Point mutations in a minibinder against a TusA family sulfurtransferase

The target, a sulfurtransferase TusA family protein from a Clostridia bacterium: MANYYLDLTGFVCPVPLIRTKEKIKELADGDILSIKTEHPRAVRNIMDWAYHEGYSFDVDDEENGVWFITLRKGQEEPDESR

The starting design, a helical minibinder of 92 residues: SPKYRVKLSEEQMNVLIALLFALGGIDLDTAEEMLREGEADISPEDAERIFETGPEAMPEIVKDMSEEDREEQYRTFNELVEAIREAIEAAQ

The site centred on a largely nonpolar stretch of the target, running from F11, V12 and C13 in a loop to P14, V15 and I18 in the helix that follows. The binder's first helix lay along this stretch, its second helix met the target's F11, and its third and fourth helices and the loop between them gathered around the target's P14. At the edges, the binder's D64 formed a salt bridge with the target's K21, and the binder's D69 and E72 paired with the target's R41.

All structures and outcomes here were computed, so statements about binding describe the predicted quality of an interface, untested by experiment. Each mutant was made from the best design up to that point, the current lead, and compared with it. Mutations always refer to positions in the binder.

Mutant 1. L35M underperformed the starting design in silico. The leucine, in the second helix, had rested against the target's F11. With methionine the complex could not be modelled reliably, so there were no new contacts to interpret. Methionine is also nonpolar, but it is longer and more flexible, and it may have fitted poorly beside the aromatic ring. The starting design remained the current lead.

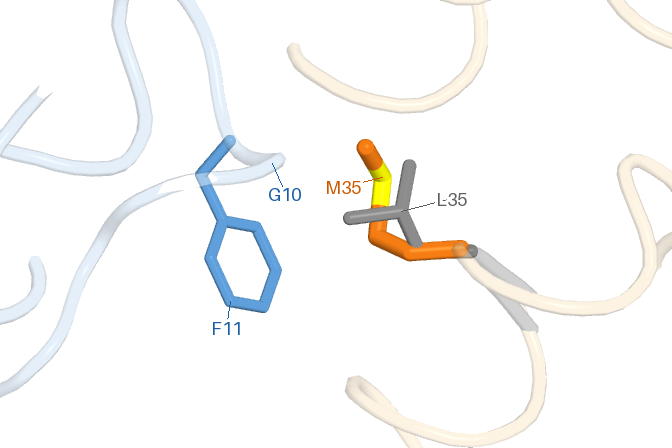
L35M, laid onto the earlier design's pose near the target's G10 and F11, with the old side chain in gray, the new one in orange and target residues in blue. Throughout, dashed lines are the polar contacts of just the one model drawn; a bond that most other predictions lack is treated as absent in the text.

Mutant 2. E60D left predicted affinity about where it was. The glutamate, in the third helix, had only grazed the target's K21, while the aspartate made a hydrogen bond to that lysine involving the backbone. The mutation preserved the negative charge, and a polar contact at an exposed edge often yields little because water offers similar partners. It was not kept.

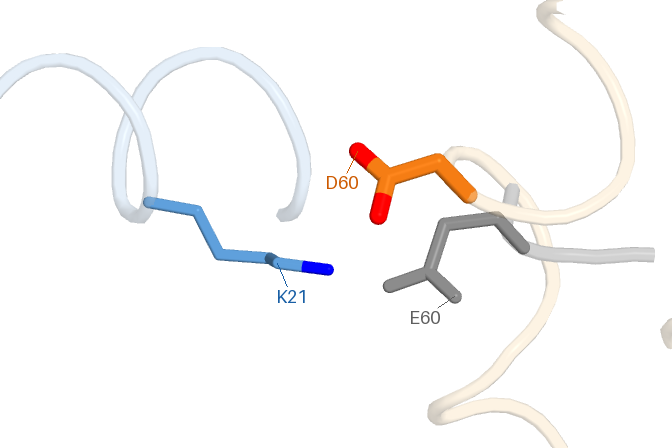
E60D beside the target's K21.

Mutant 3. With A18L, computed binding went down. The alanine sat in the first helix, against the target's I18, and the leucine version had no dependable placement on the target. A larger nonpolar side chain helps when there is a cavity to fill. Here the surfaces were probably close already, leaving too little room for the extra carbons, and the alanine stayed.

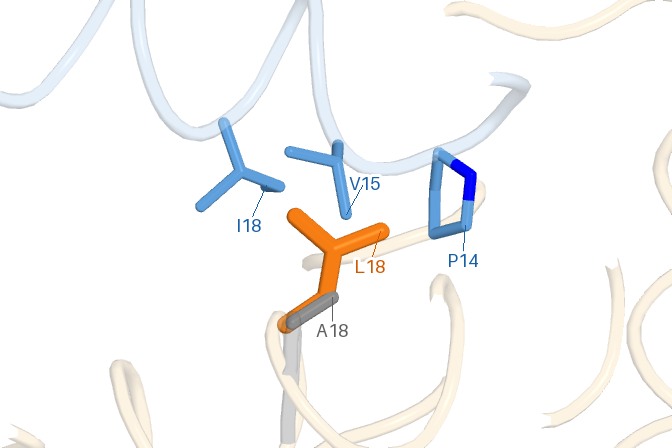
A18L, laid onto the earlier design's pose, with the target's P14, V15 and I18.

Mutant 4. L28I made no appreciable difference to computed binding. In the second helix, the leucine had made only glancing contact with the target's R19, and the isoleucine leaned on it more fully. Elsewhere, the binder's D64 lost its contact with the target's W49. The two changes may have offset each other, or both may have been minor. The current lead was unchanged.

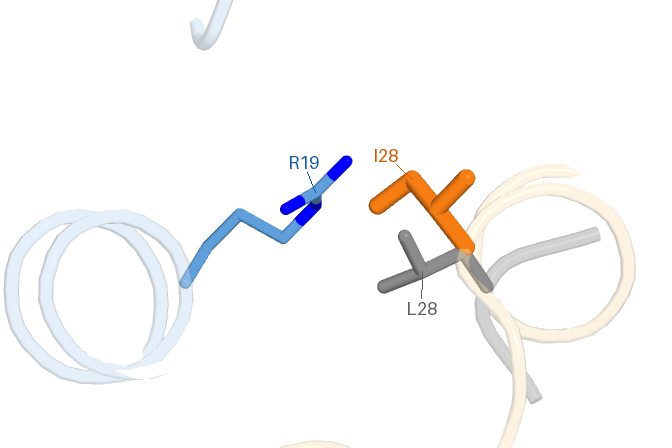
L28I next to the target's R19.

Mutant 5. Predicted affinity fell with N14L. This asparagine in the first helix had touched the target's F11, V12 and V15 and formed a hydrogen bond to the backbone of V12. With leucine, the binding arrangement became uncertain. Leucine is similar in size and might seem suited to such nonpolar neighbours, but its side chain cannot hydrogen bond. Covering a backbone polar group without offering it a partner is costly, which is the likely reason for the loss. The asparagine was retained.

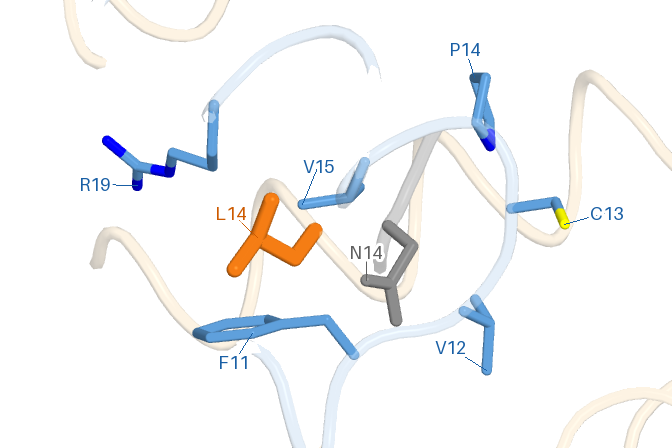
N14L among the target's F11, V12, C13, P14, V15 and R19.

Mutant 6. L35T outperformed the starting design in silico. Where the leucine had pressed against the target's F11, the threonine only brushed G10 and F11, so the gain did not come from more contact. Taken with the methionine result, this suggested that a short side chain suited the position. Threonine may have let the second helix settle more comfortably, and its hydroxyl is compatible with the exposed backbone of a loop. This mutant became the current lead.

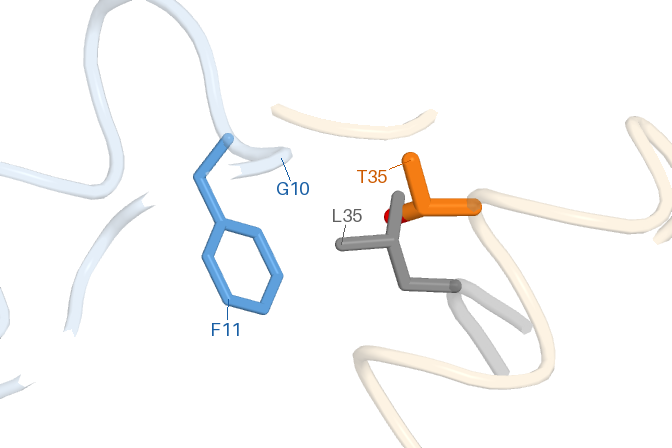
L35T beside the target's G10 and F11.

Mutant 7. L28Y increased predicted affinity. In the current lead, the leucine lay against the target's F11. The tyrosine preserved that contact and added a hydrogen bond to the backbone of the target's D7, in a strand. Tyrosine offers a broad ring for a nonpolar neighbour and a hydroxyl at its far end, a combination that neither leucine nor isoleucine could supply and that plausibly explained the gain. L28Y was carried forward alongside L35T.

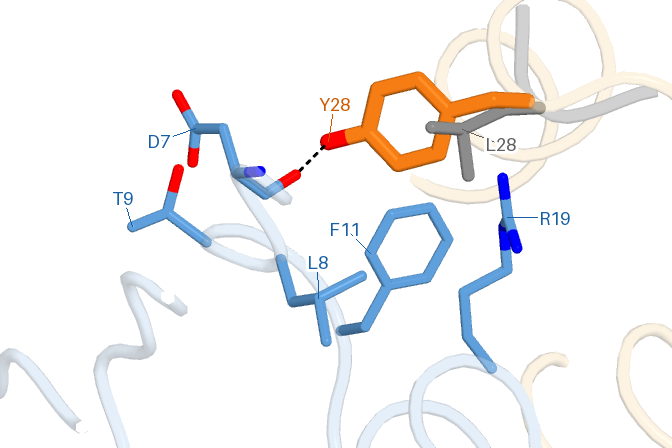
L28Y with the target's D7, L8, T9, F11 and R19.

Mutant 8. E10R sent computed binding sharply down. The glutamate, in the first helix, had rested on the target's V12. The arginine did so too, and added a hydrogen bond to the backbone of the target's G10 and a salt bridge with the target's E38. Elsewhere, the binder's F21 gained contact with the target's I18, while the binder's Y28 came away from the target's F11. That lost aromatic contact may have mattered, but the contacts did not readily explain so large a drop. An attractive set of new bonds was no guarantee of a better predicted interface, and the mutation was set aside.

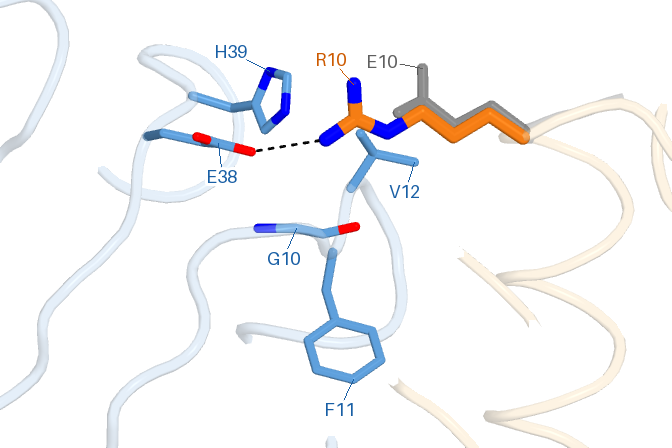
E10R with the target's G10, F11, V12, E38 and H39.

Mutant 9. Predicted affinity held steady with A22K. The alanine, in the first helix, had made no consistent contact with the target. The lysine reached the target's I18 and formed a salt bridge with the target's E22, but it also brought its positive charge near the target's K25. On a surface of mixed charge, attraction and repulsion may have roughly cancelled. The current lead kept its alanine.

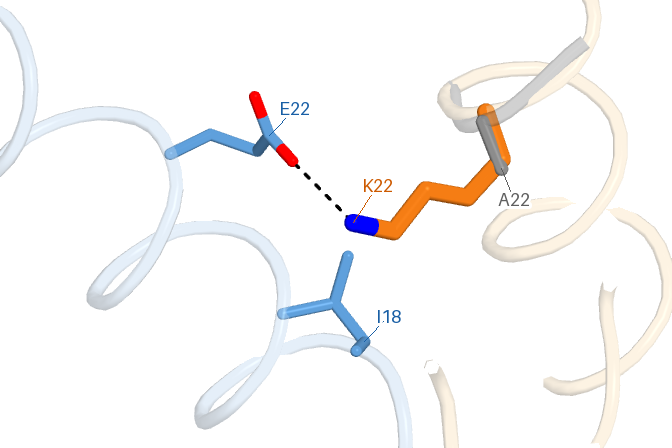
A22K near the target's I18 and E22.

Mutant 10. M65F underperformed the current lead in silico by a wide margin. The methionine, in the loop between the third and fourth helices, had nestled against the target's C13, P14 and L17. With phenylalanine, no trustworthy model of the complex emerged. Methionine can bend to fit a space in a way that a rigid ring cannot, so the ring may have been hard to accommodate among the binder side chains then surrounding it. The mutation was not adopted.

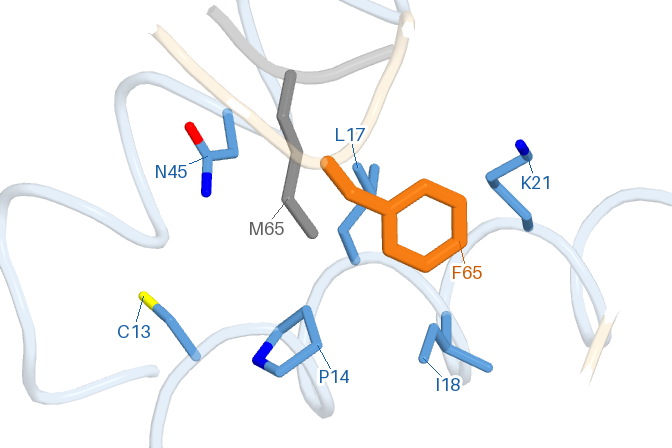
M65F with the target's C13, P14, L17, I18, K21 and N45.

Mutant 11. I61V decreased predicted affinity steeply. The isoleucine, in the third helix, had touched the target's P14 and I18, and the valine touched the same two residues, so the contacts alone did not account for the result. Valine is shorter by one carbon and may have filled the space less snugly or given less support to the neighbouring binder residues. Isoleucine stayed in place.

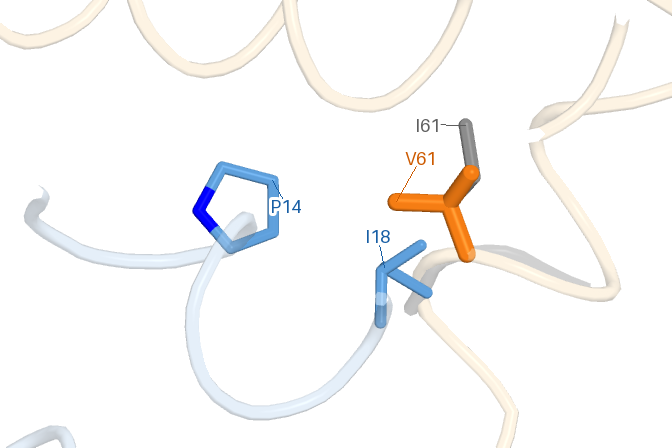
I61V against the target's P14 and I18.

Mutant 12. Computed binding went down with Y28R. The tyrosine's hydrogen bond to the backbone of the target's D7 and its contact with the target's F11 both disappeared. The arginine lay along the target's R19 instead, bringing two positive charges together. The binder's E32 picked up contact with the target's F11, evidently without making up the difference. The result supported the idea that a neutral ring with a polar tip suited this spot, and the current lead kept Y28.

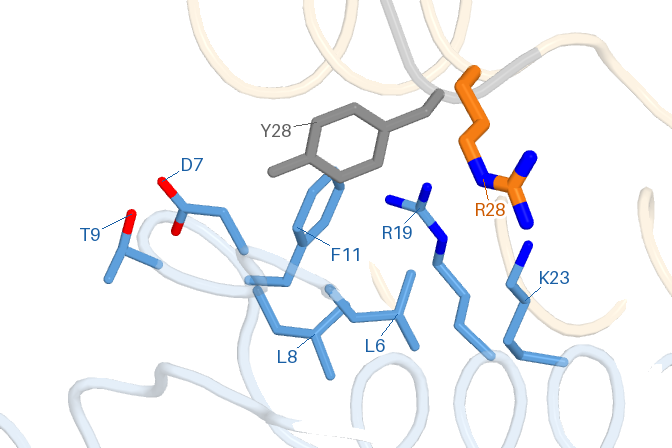
Y28R with the target's L6, D7, L8, T9, F11, R19 and K23.

Mutant 13. With I17P, predicted affinity fell a long way. The isoleucine had provided nonpolar contact with the target's V15, and the proline version could not be positioned on the target with any certainty. Proline lacks the backbone NH needed for a helical hydrogen bond and tends to kink a helix. Within the first helix, it probably disturbed the presentation of the binder's N14 and A18 as well as removing the isoleucine. It was discarded.

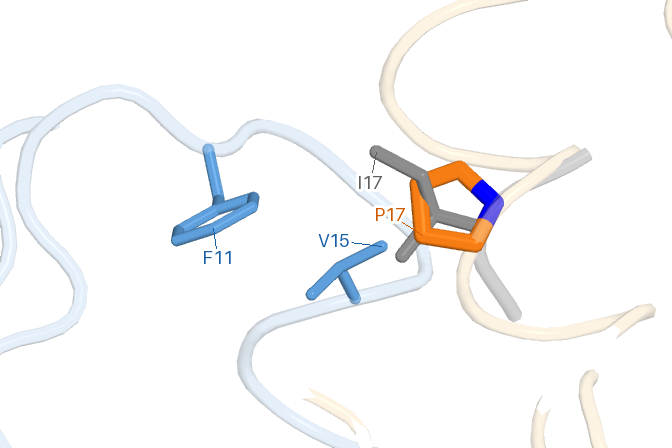
I17P, laid onto the earlier design's pose, near the target's F11 and V15.

Mutant 14. Q73I raised predicted affinity. The glutamine, in the fourth helix, had lain against the target's C13 and P14, and the isoleucine met the same pair. The likely difference was chemical: glutamine had held a polar amide against a largely nonpolar patch, with no hydrogen bond to the target in return, whereas isoleucine covered it with hydrocarbon. The current lead now carried L28Y+L35T+Q73I.

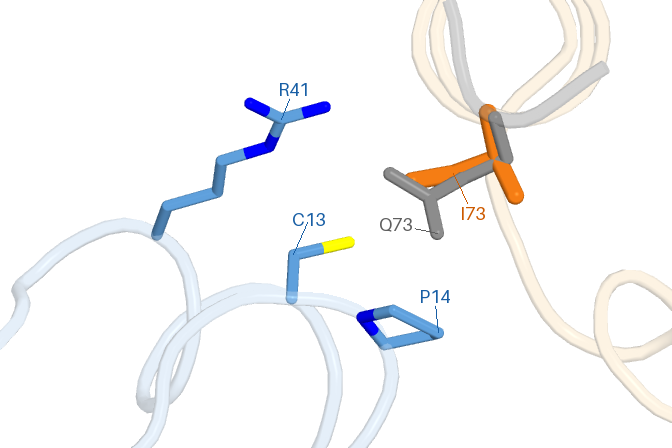
Q73I with the target's C13, P14 and R41.

Mutant 15. M65F, made this time on the design containing I73, outperformed the current lead in silico. The phenylalanine maintained the methionine's contacts with the target's C13, P14 and L17 and extended to the target's N45, although the binder's E60 lost a salt bridge with the target's K21. The only sequence difference from mutant 10 was Q73I. Since binder positions 65 and 73 both met the target's C13 and P14, the isoleucine may have provided a nonpolar neighbour against which the ring could settle. M65F was carried forward.

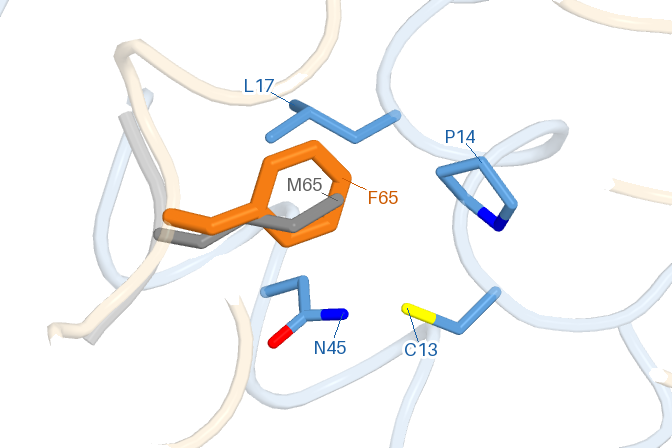
M65F with the target's C13, P14, L17 and N45.

Mutant 16. E10R, now combined with Q73I+M65F, left computed binding essentially level. Arginine and glutamate both rested on the target's V12, and the arginine's bonds to the target's G10 and E38 seen in mutant 8 did not recur. The binder's T35 gained a hydrogen bond to the backbone of the target's G10. The revised contacts around the target's P14 may have made the interface more tolerant, but arginine had brought no predicted benefit in either setting. E10 was retained.

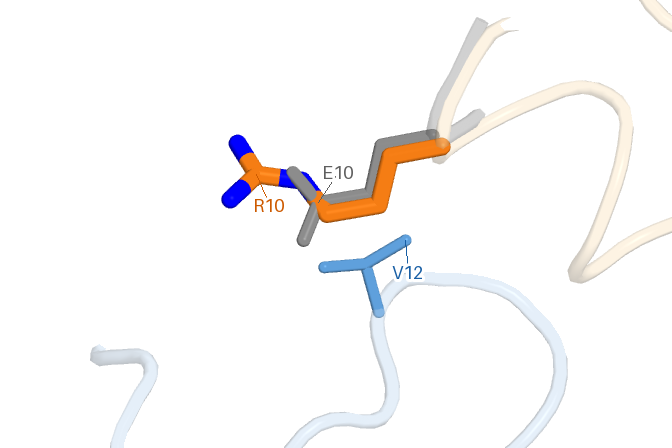
E10R beside the target's V12.

Mutant 17. K63E performed on a par with the current lead in silico. The lysine, in the third helix, had only skimmed the target's K21, and the glutamate formed a salt bridge with it. The charges now matched, but an exposed ion pair is weakened by water, and the target's lysine may already have been adequately served by the binder's D64. The mutation was not taken up.

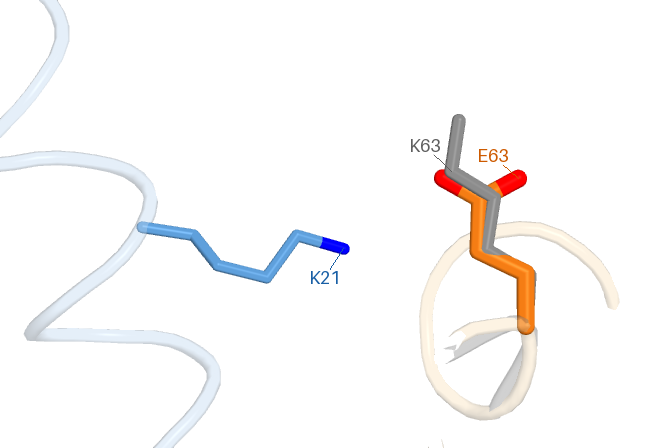
K63E next to the target's K21.

Mutant 18. With E32D, predicted affinity neither rose nor fell appreciably. The glutamate, in the second helix, had made faint contact with the target's F11, and the aspartate was similarly tenuous against T9 and F11. The binder's T35 again gained a hydrogen bond to the backbone of the target's G10, and again no benefit accompanied it. The length of this peripheral acidic side chain seemed to matter little, and the current lead stood.

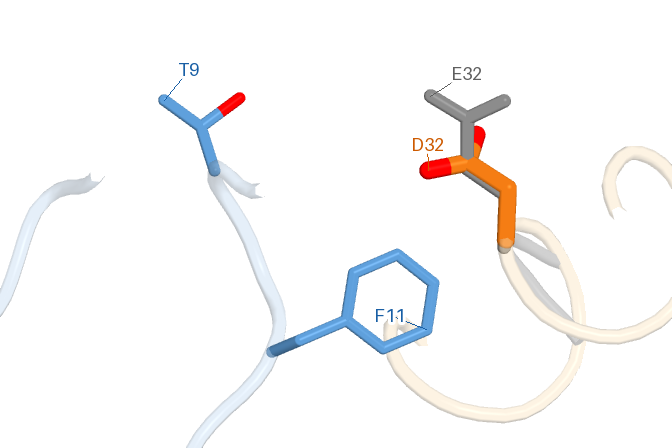
E32D near the target's T9 and F11.

The best design overall was mutant 15, carrying L28Y+L35T+M65F+Q73I. Its predicted affinity was far higher than that of the starting design, and its interface was modelled with confidence.

Its sequence: SPKYRVKLSEEQMNVLIALLFALGGIDYDTAEEMTREGEADISPEDAERIFETGPEAMPEIVKDFSEEDREEIYRTFNELVEAIREAIEAAQ

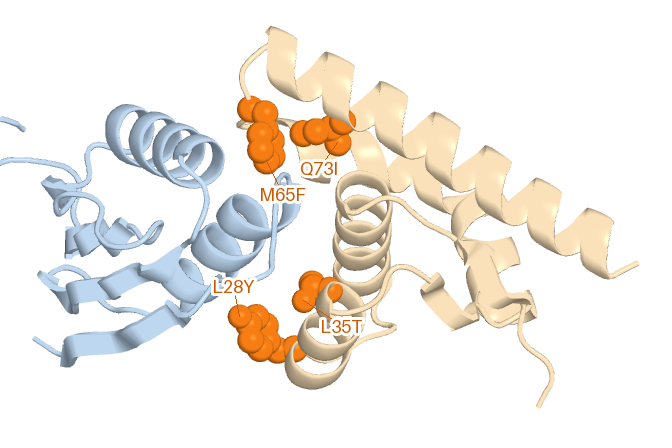
The whole final complex, with the target in pale blue, the binder in pale orange and the side chains that differ from the start as orange spheres.

For this target, the predictions favored close nonpolar coverage of the stretch from F11 to I18, secured by hydrogen bonds to the target's backbone. In the binder's first helix, that meant asparagine at 14 to bond with the target's V12, isoleucine at 17 against the target's V15, and a small alanine at 18. Around the target's F11, they favored tyrosine at binder position 28, which also reached the target's D7 backbone and R19, and a short threonine at 35. Around the target's P14, they favored isoleucine at binder positions 61 and 73, with phenylalanine at 65 only once I73 was present.

At the rim, the binder's D64 and E72 still paired with the target's K21 and R41, but further salt bridges brought no predicted gain. The changes to avoid, according to the predictions, were removing the polar side chain at binder position 14, adding bulk at 18, placing methionine at 35, shortening the side chain at 61, putting proline inside the first helix, and setting a positive charge at 28 beside the target's R19. Arginine at binder position 10 was neutral at best.